Student: The target is a cytosolic protein from Staphylococcus, or possibly one domain of it.

Target sequence: MFTTYKNINELENAYDEERKQLNDAFNQIDELRHQTRKKCEQMYDHFLYLKHKMNYSEDAMIRMTRIIESFDRETNQRIRHHEMKLEDYKDELRREYLKQSDRIEGDE

Starting minibinder: MRKKLIKKALKAIDDGFEEAAKKGDGEDDVEKVLKGTFKAADRAIELFLRELVRRFLRRRRRR

Backbone model:
């Protein structure tokens, strides 16, 4: 997309294509966020089952719960960090599109 | 392939718990397995995310 385009049709086609790919990347991030959240919920349920089966101590309950919560927090932070990079790219892409659109319009 | 890595890592968490339940492992052993599999899953998630965003990063358009 950051190639200089000579006409508006080529610019718009490139912009549309890049936005489609970017939207797909955001959708993959949303799917990952859902999968990791669901996994944490599932692991909590599995842990409760194991607690009853093995008669784990209350201290073990606290520690294992904290481990699951830490994973949830850490993975969400990691996901958000990369999502912000895509958001920055989206802003740059829009600015570049507007810059080239203005240039082409000014030449006509 | 990136999605396969995430699916395998998340499945490894399930398998660790299932194995501990079958063996009757103690609290400390299960805790260690949980920490290890979560750390591996987090690393897999980082690799997936880095690859996903790599093509969009604008840096190094240099010649």
């Amino acid at each position: 997309m950051f190639t200089t385009y000579k006409n508006i049709n080529e610019l718009e086609n490139a912009y549309d294509e890049e936005r489609k790919q970017l939207n797909d990347a955001f959708n993959q991030i949303d799917e990952l966020r859902h999968q990791t959240r669901k996994k944490c919920e599932q692991m909590y349920d599995h842990f409760l089952y194991l607690k009853h089966k093995m008669n784990y101590s209350e201290d073990a309950m606290i520690r294992m719960t904290r481990i699951i919560e830490s994973f949830d927090r850490e993975t969400n932070q990691r996901i958000r960090h990369h999502e912000m990079k895509l958001e920055d790219y989206k802003d740059e892409l829009r600015r570049e599109y507007l810059k080239q659109s203005d240039r082409i319009e000014g030449d006509e | 392939m990136r999605k396969k890595l995430i699916k395998k890592a998340l499945k490894a968490i399930d398998d660790g718990f299932e194995e501990a339940a079958k063996k009757g492992d103690g609290e400390d052993d299960v805790e260690k397995v949980l920490k290890g599999t979560f750390k591996a899953a987090d690393r897999a998630i980082e690799l997936f995310l880095r690859e996903l965003v790599r093509r969009f990063l604008r840096r190094r358009r240099r010649r």

Tutor: Every structure and binding effect discussed here is a computed prediction, not a measurement.

Student: What do the binder mutations L10E and V30E do in the first trial?

Tutor: Predicted binding is reduced, so the starting design stays. Binder Leu10 rests against target Gln35 and Lys39, while glutamate keeps only Lys39. Binder Val30 meets target Tyr56 and Met64, which Glu30 only grazes. A charge probably suits that nonpolar patch poorly, though either mutation could be responsible.

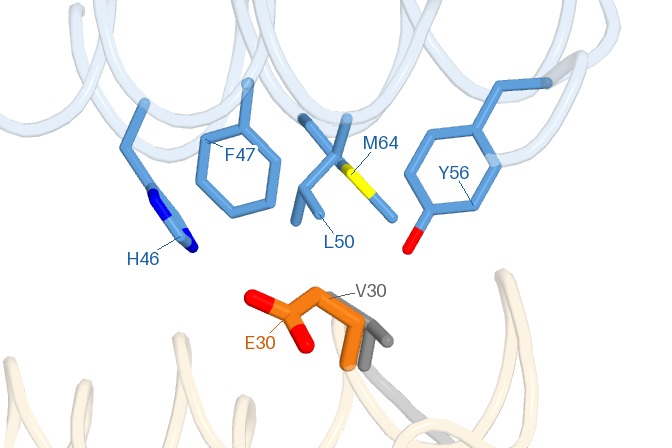
V30E near target Phe47, Tyr56 and Met64, with the old side chain gray, the new one orange and target residues blue. Only one of the repeated predictions is pictured each time, with dashes for its possible hydrogen bonds; the discussion ignores those that don't recur across predictions.

Student: What about L10Q with E31D?

Tutor: The pair is inferior by the score. Binder Gln10 trades leucine's packing for a hydrogen bond to target Gln35. The shorter Asp31 keeps the salt bridge to target Arg63 but no longer lies against it or Ile67. Lost packing at either site may explain the result.

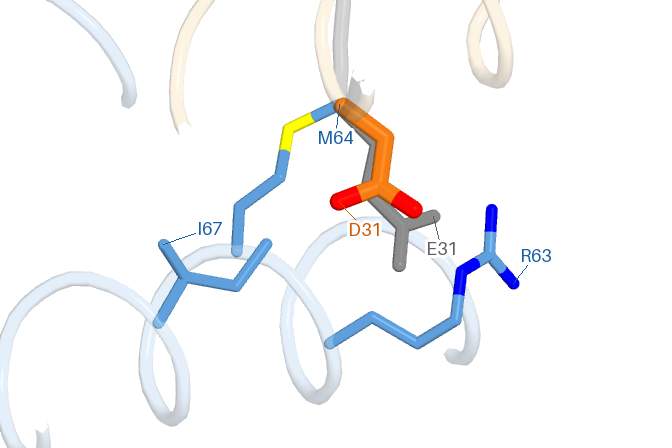
E31D with target Arg63, Met64 and Ile67.

Student: And D14E with E31N?

Tutor: Predicted binding is essentially unchanged. Binder Glu14 retains the salt bridge to target Lys39 and also reaches Met43 and His46. Asn31 gives up target Arg63 and Ile67 for Met64, so the effects may cancel. Ties, like losses, are not carried forward.

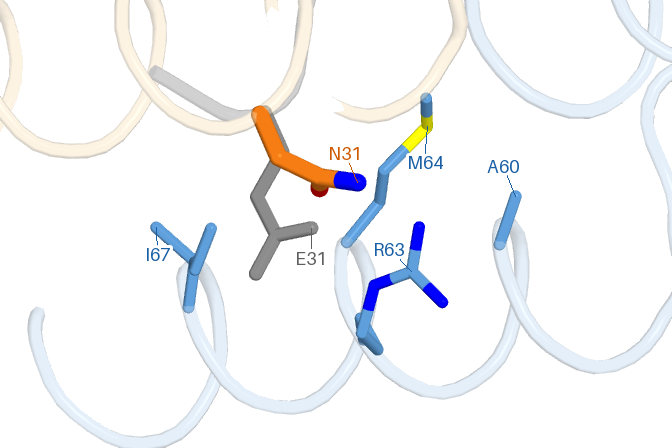
E31N among target Ala60, Arg63, Met64 and Ile67.

Student: How does L10Q fare alongside V53M?

Tutor: It is a predicted loss. Binder Met53 adds target His82 and Lys85 to valine's contact with Leu86, but Gln10 loses the packing against target Gln35. Both trials containing L10Q fall behind, which casts suspicion on it without isolating it.

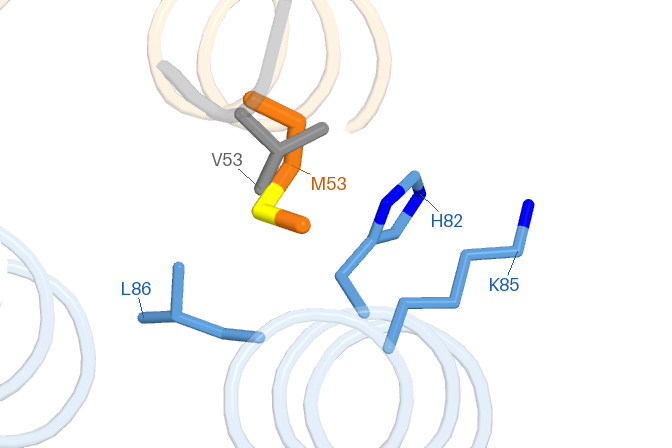
V53M beside target His82, Lys85 and Leu86.

Student: What happens with G26S and R61G?

Tutor: The design is about level by the score. Both sit in binder loops: Gly26 only brushes target Tyr56, and Ser26, Arg61 and Gly61 make no lasting contact, so little seems to be at stake.

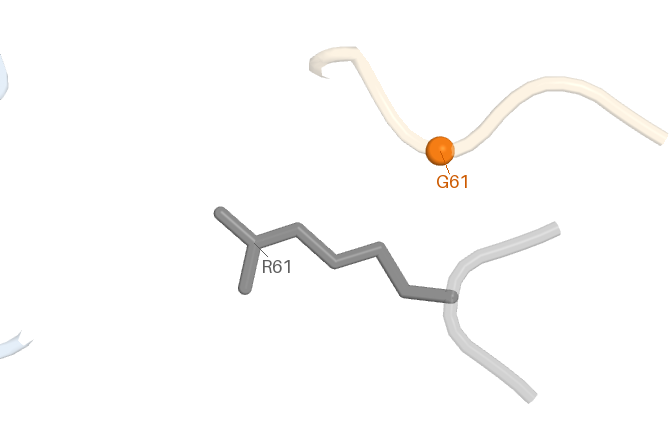
R61G, with the old binder laid onto the new pose and no target residue close enough to draw.

Student: And F38Y with F48I?

Tutor: This is expected to be a weaker binder. Binder Phe38 nestles among target Met43, Ile67, Ile68 and Phe71; tyrosine loses Met43, and its hydroxyl may be unwelcome in such greasy surroundings. The smaller Ile48 also loses phenylalanine's contact with target Leu32, so either change could matter.

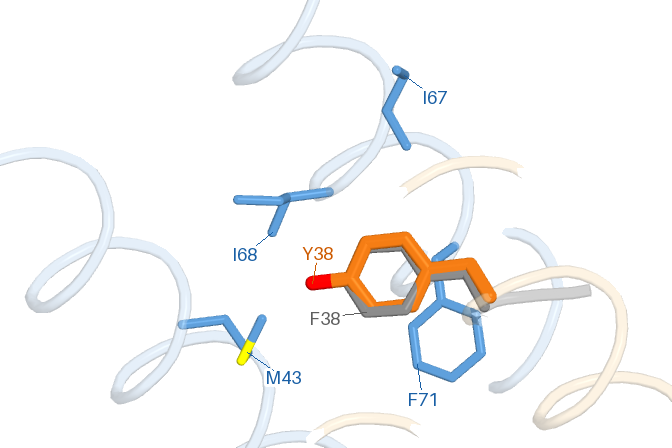
F38Y among target Met43, Ile67, Ile68 and Phe71.

Student: What comes of D42W with E46Q?

Tutor: There is no clear predicted change. Binder Asp42 forms a salt bridge with target Arg78 but sits near the like-charged Glu74. Tryptophan instead lies against both and Phe71. Binder Gln46 loses glutamate's salt bridge to target Arg78 and hydrogen bond to His82, perhaps offsetting the added packing.

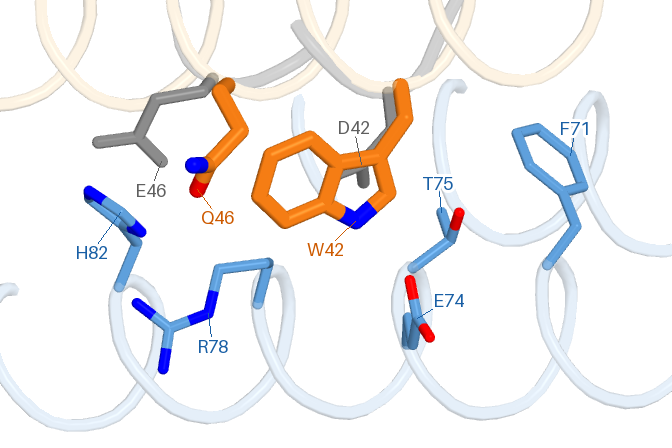
D42W and E46Q with target Phe71, Glu74, Arg78 and His82.

Student: How about L10F and A20S?

Tutor: Predicted binding is improved, and this becomes the best design so far. Binder Phe10 keeps leucine's contacts with target Gln35 and Lys39 and adds Thr36. Neither alanine nor serine at binder position 20 holds a target contact, so the ring's broader surface is the likelier cause, though it is not tested alone.

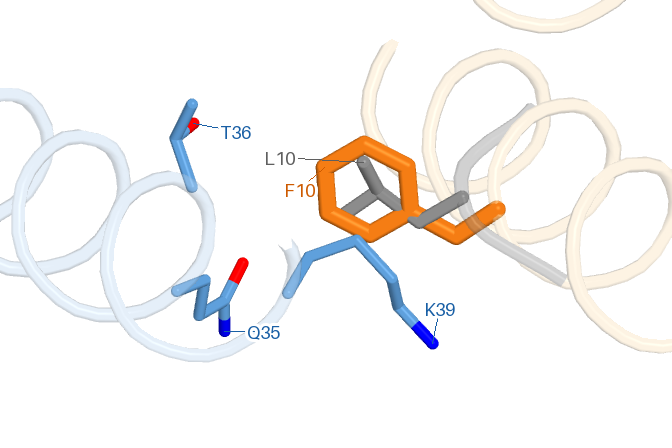
L10F beside target Gln35, Thr36 and Lys39.

Student: What do A21G and E46K do to that design?

Tutor: They bring a predicted loss. Binder Lys46 puts a positive charge beside target Arg78, where glutamate has a salt bridge, and loses the hydrogen bond to His82. Repulsion is a plausible cause. Binder Gly21 gains a backbone hydrogen bond to target Lys53, but glycine can also loosen a helix.

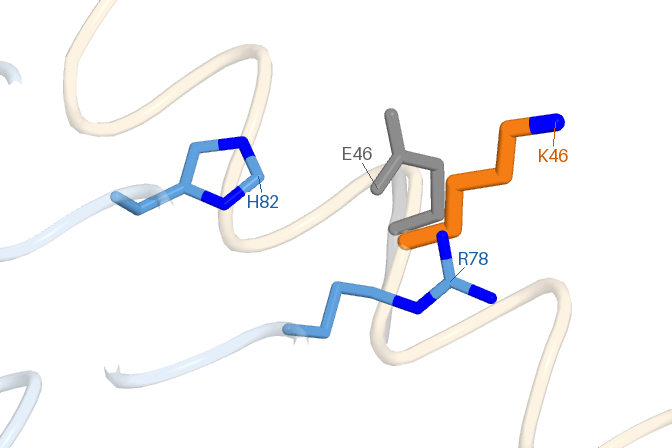
E46K near target Arg78 and His82.

Student: And D25L with D42F?

Tutor: This design is superior by the score, so both mutations join the best design so far. Binder Phe42 exchanges aspartate's salt bridge for packing across target Phe71, Glu74, Thr75 and Arg78. Leu25 preserves the loop's backbone hydrogen bond to target Tyr56. Unlike the tryptophan trial, this one adds a ring while keeping binder Glu46, which may explain the difference, although D25L could contribute.

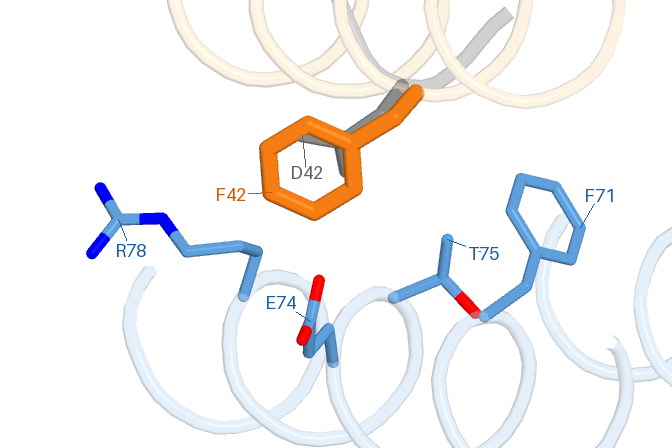
D42F with target Phe71, Glu74, Thr75 and Arg78.

Student: What about G26S with V30T?

Tutor: Predicted binding holds about steady. Binder Thr30, shaped much like valine, stays against target Tyr56 and adds a hydrogen bond to it, with no evident benefit. Ser26 skims that tyrosine just as glycine does.

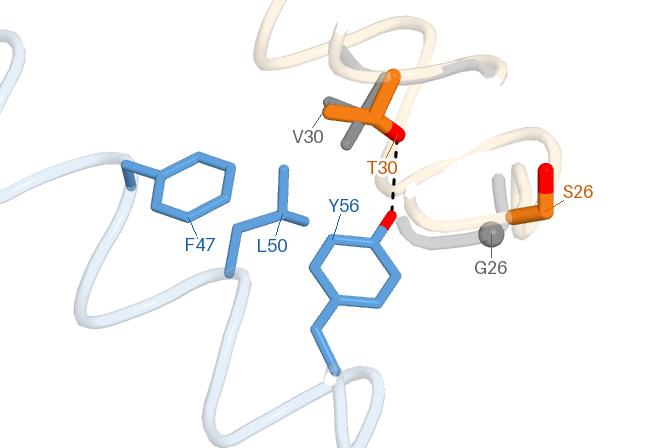
V30T and G26S near target Phe47, Leu50 and Tyr56.

Student: And V30I with I45V?

Tutor: By the score, it is roughly a tie. Binder Ile30 reaches target Phe47 as well as Tyr56, while the smaller Val45 retains isoleucine's contacts with target Leu32 and Thr75. Both sites stay branched and nonpolar.

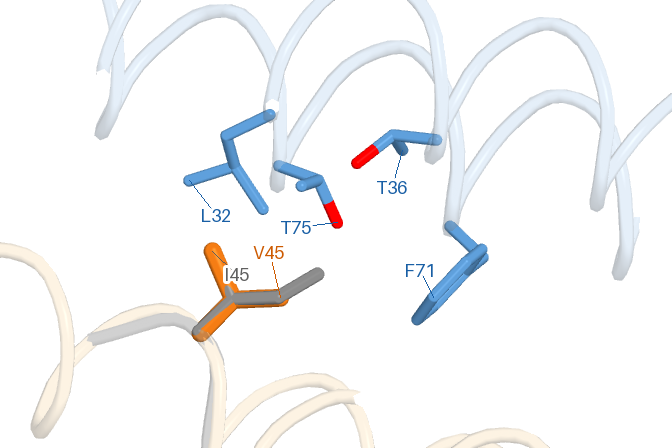
I45V among target Leu32, Thr36, Phe71 and Thr75.

Student: How do I13L and L52I fare?

Tutor: Neither a gain nor a loss is predicted. Binder Leu13 keeps target Met43 and adds Lys39, and Ile52 meets the same target Ala25, Gln28 and Ile29 as leucine. Size and hydrophobicity are preserved, which probably explains the tolerance.

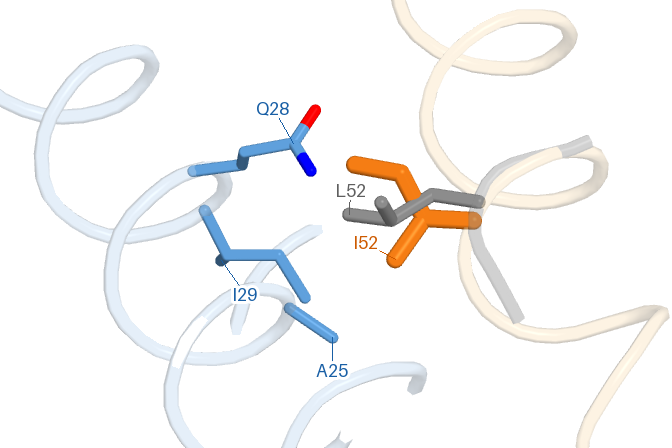
L52I beside target Ala25, Gln28 and Ile29.

Student: What if L52I comes with L34M?

Tutor: Predicted binding is again about the same. Binder Met34 takes over leucine's nonpolar contact with target Met64, and Ile52 keeps its neighbors.

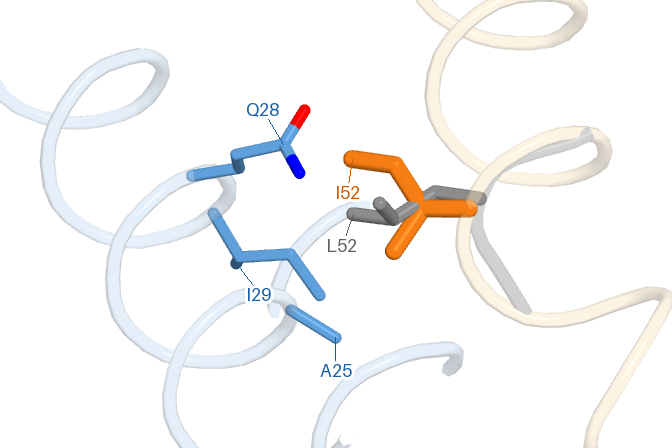
L52I in this pairing, with target Ala25, Gln28 and Ile29.

Student: What follows from F10T and E31Y?

Tutor: A weaker binder is expected. Binder Thr10 keeps target Lys39 but loses the ring's contact with Gln35. Tyr31 lies against target Arg63 and Ile67 but forfeits the salt bridge and the Met64 contact. Farther away, binder Arg55 loses its links to target Glu18 and Gln21. The cause is not isolated, but every trial with a polar residue at binder position 10 has fallen behind.

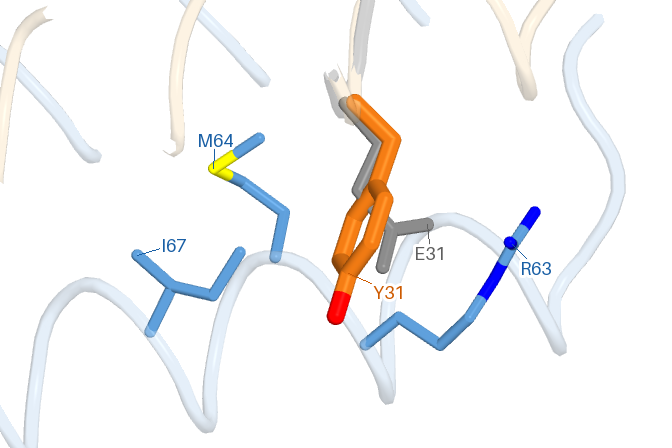
E31Y with target Arg63, Met64 and Ile67.

Student: And V53A with R58G?

Tutor: They leave predicted binding largely unchanged. Binder Ala53 hardly reaches target His82 and Leu86, both of which valine touches, and Gly58 loses arginine's contact with target Phe2. The contacts do not explain why this costs so little.

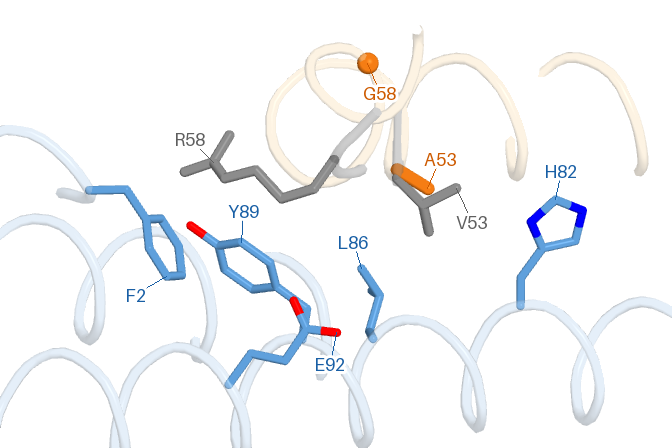
V53A and R58G with target Phe2, His82 and Leu86.

Student: What about D28L with R50K?

Tutor: The result is comparable by the score. Binder Leu28 loses aspartate's salt bridge to target Arg63. Lys50 stays against target His82 without arginine's close approach to the like-charged Arg78, so the changes may balance.

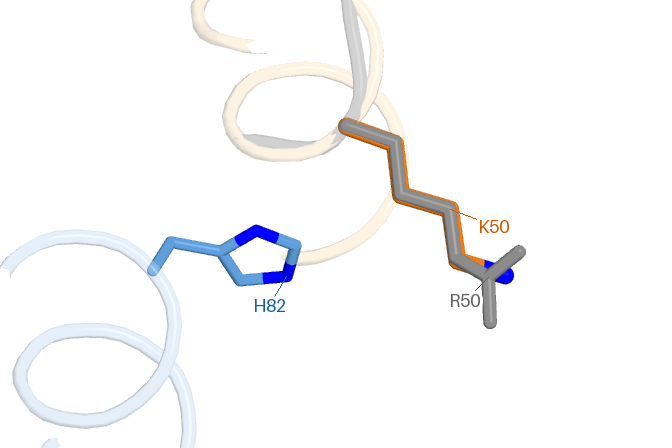
R50K beside target His82.

Student: Which design is best overall?

Tutor: The one carrying L10F, A20S, D25L and D42F. It is far superior to the start by the score, and its interface is predicted with confidence.

Final sequence: MRKKLIKKAFKAIDDGFEESAKKGLGEDDVEKVLKGTFKAAFRAIELFLRELVRRFLRRRRRR

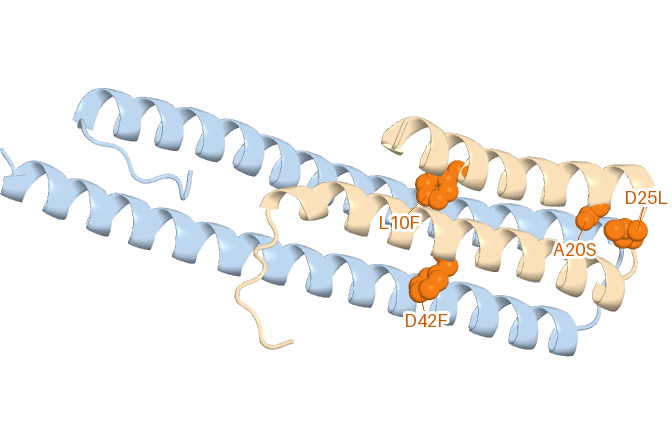
The final complex, with the target pale blue, the binder pale orange and side chains that differ from the start as orange spheres.

Student: What does this target want from a binder?

Tutor: The predictions favor broad nonpolar packing bordered by complementary charges, though paired mutations make each preference an inference. Phenylalanine appears to suit binder position 10, against target Gln35 and Lys39, and position 42, between target Phe71 and Arg78. Binder Phe17, Phe38, Phe48, Leu49 and Phe56 supply much of the remaining nonpolar contact, while positions 13, 30, 34, 45 and 52 tolerate similar hydrophobic side chains.

Acidic binder residues face target Lys39, Arg63 and Arg78. Of these acids, Glu46 looks most worth keeping, since Asp28 and Glu31 can each be replaced in a pair with no net predicted loss. The changes to avoid in the binder are those accompanying reduced predicted binding: a polar residue at 10, a negative charge at 30, a positive charge at 46, and tyrosine at 38 together with a smaller side chain at 48.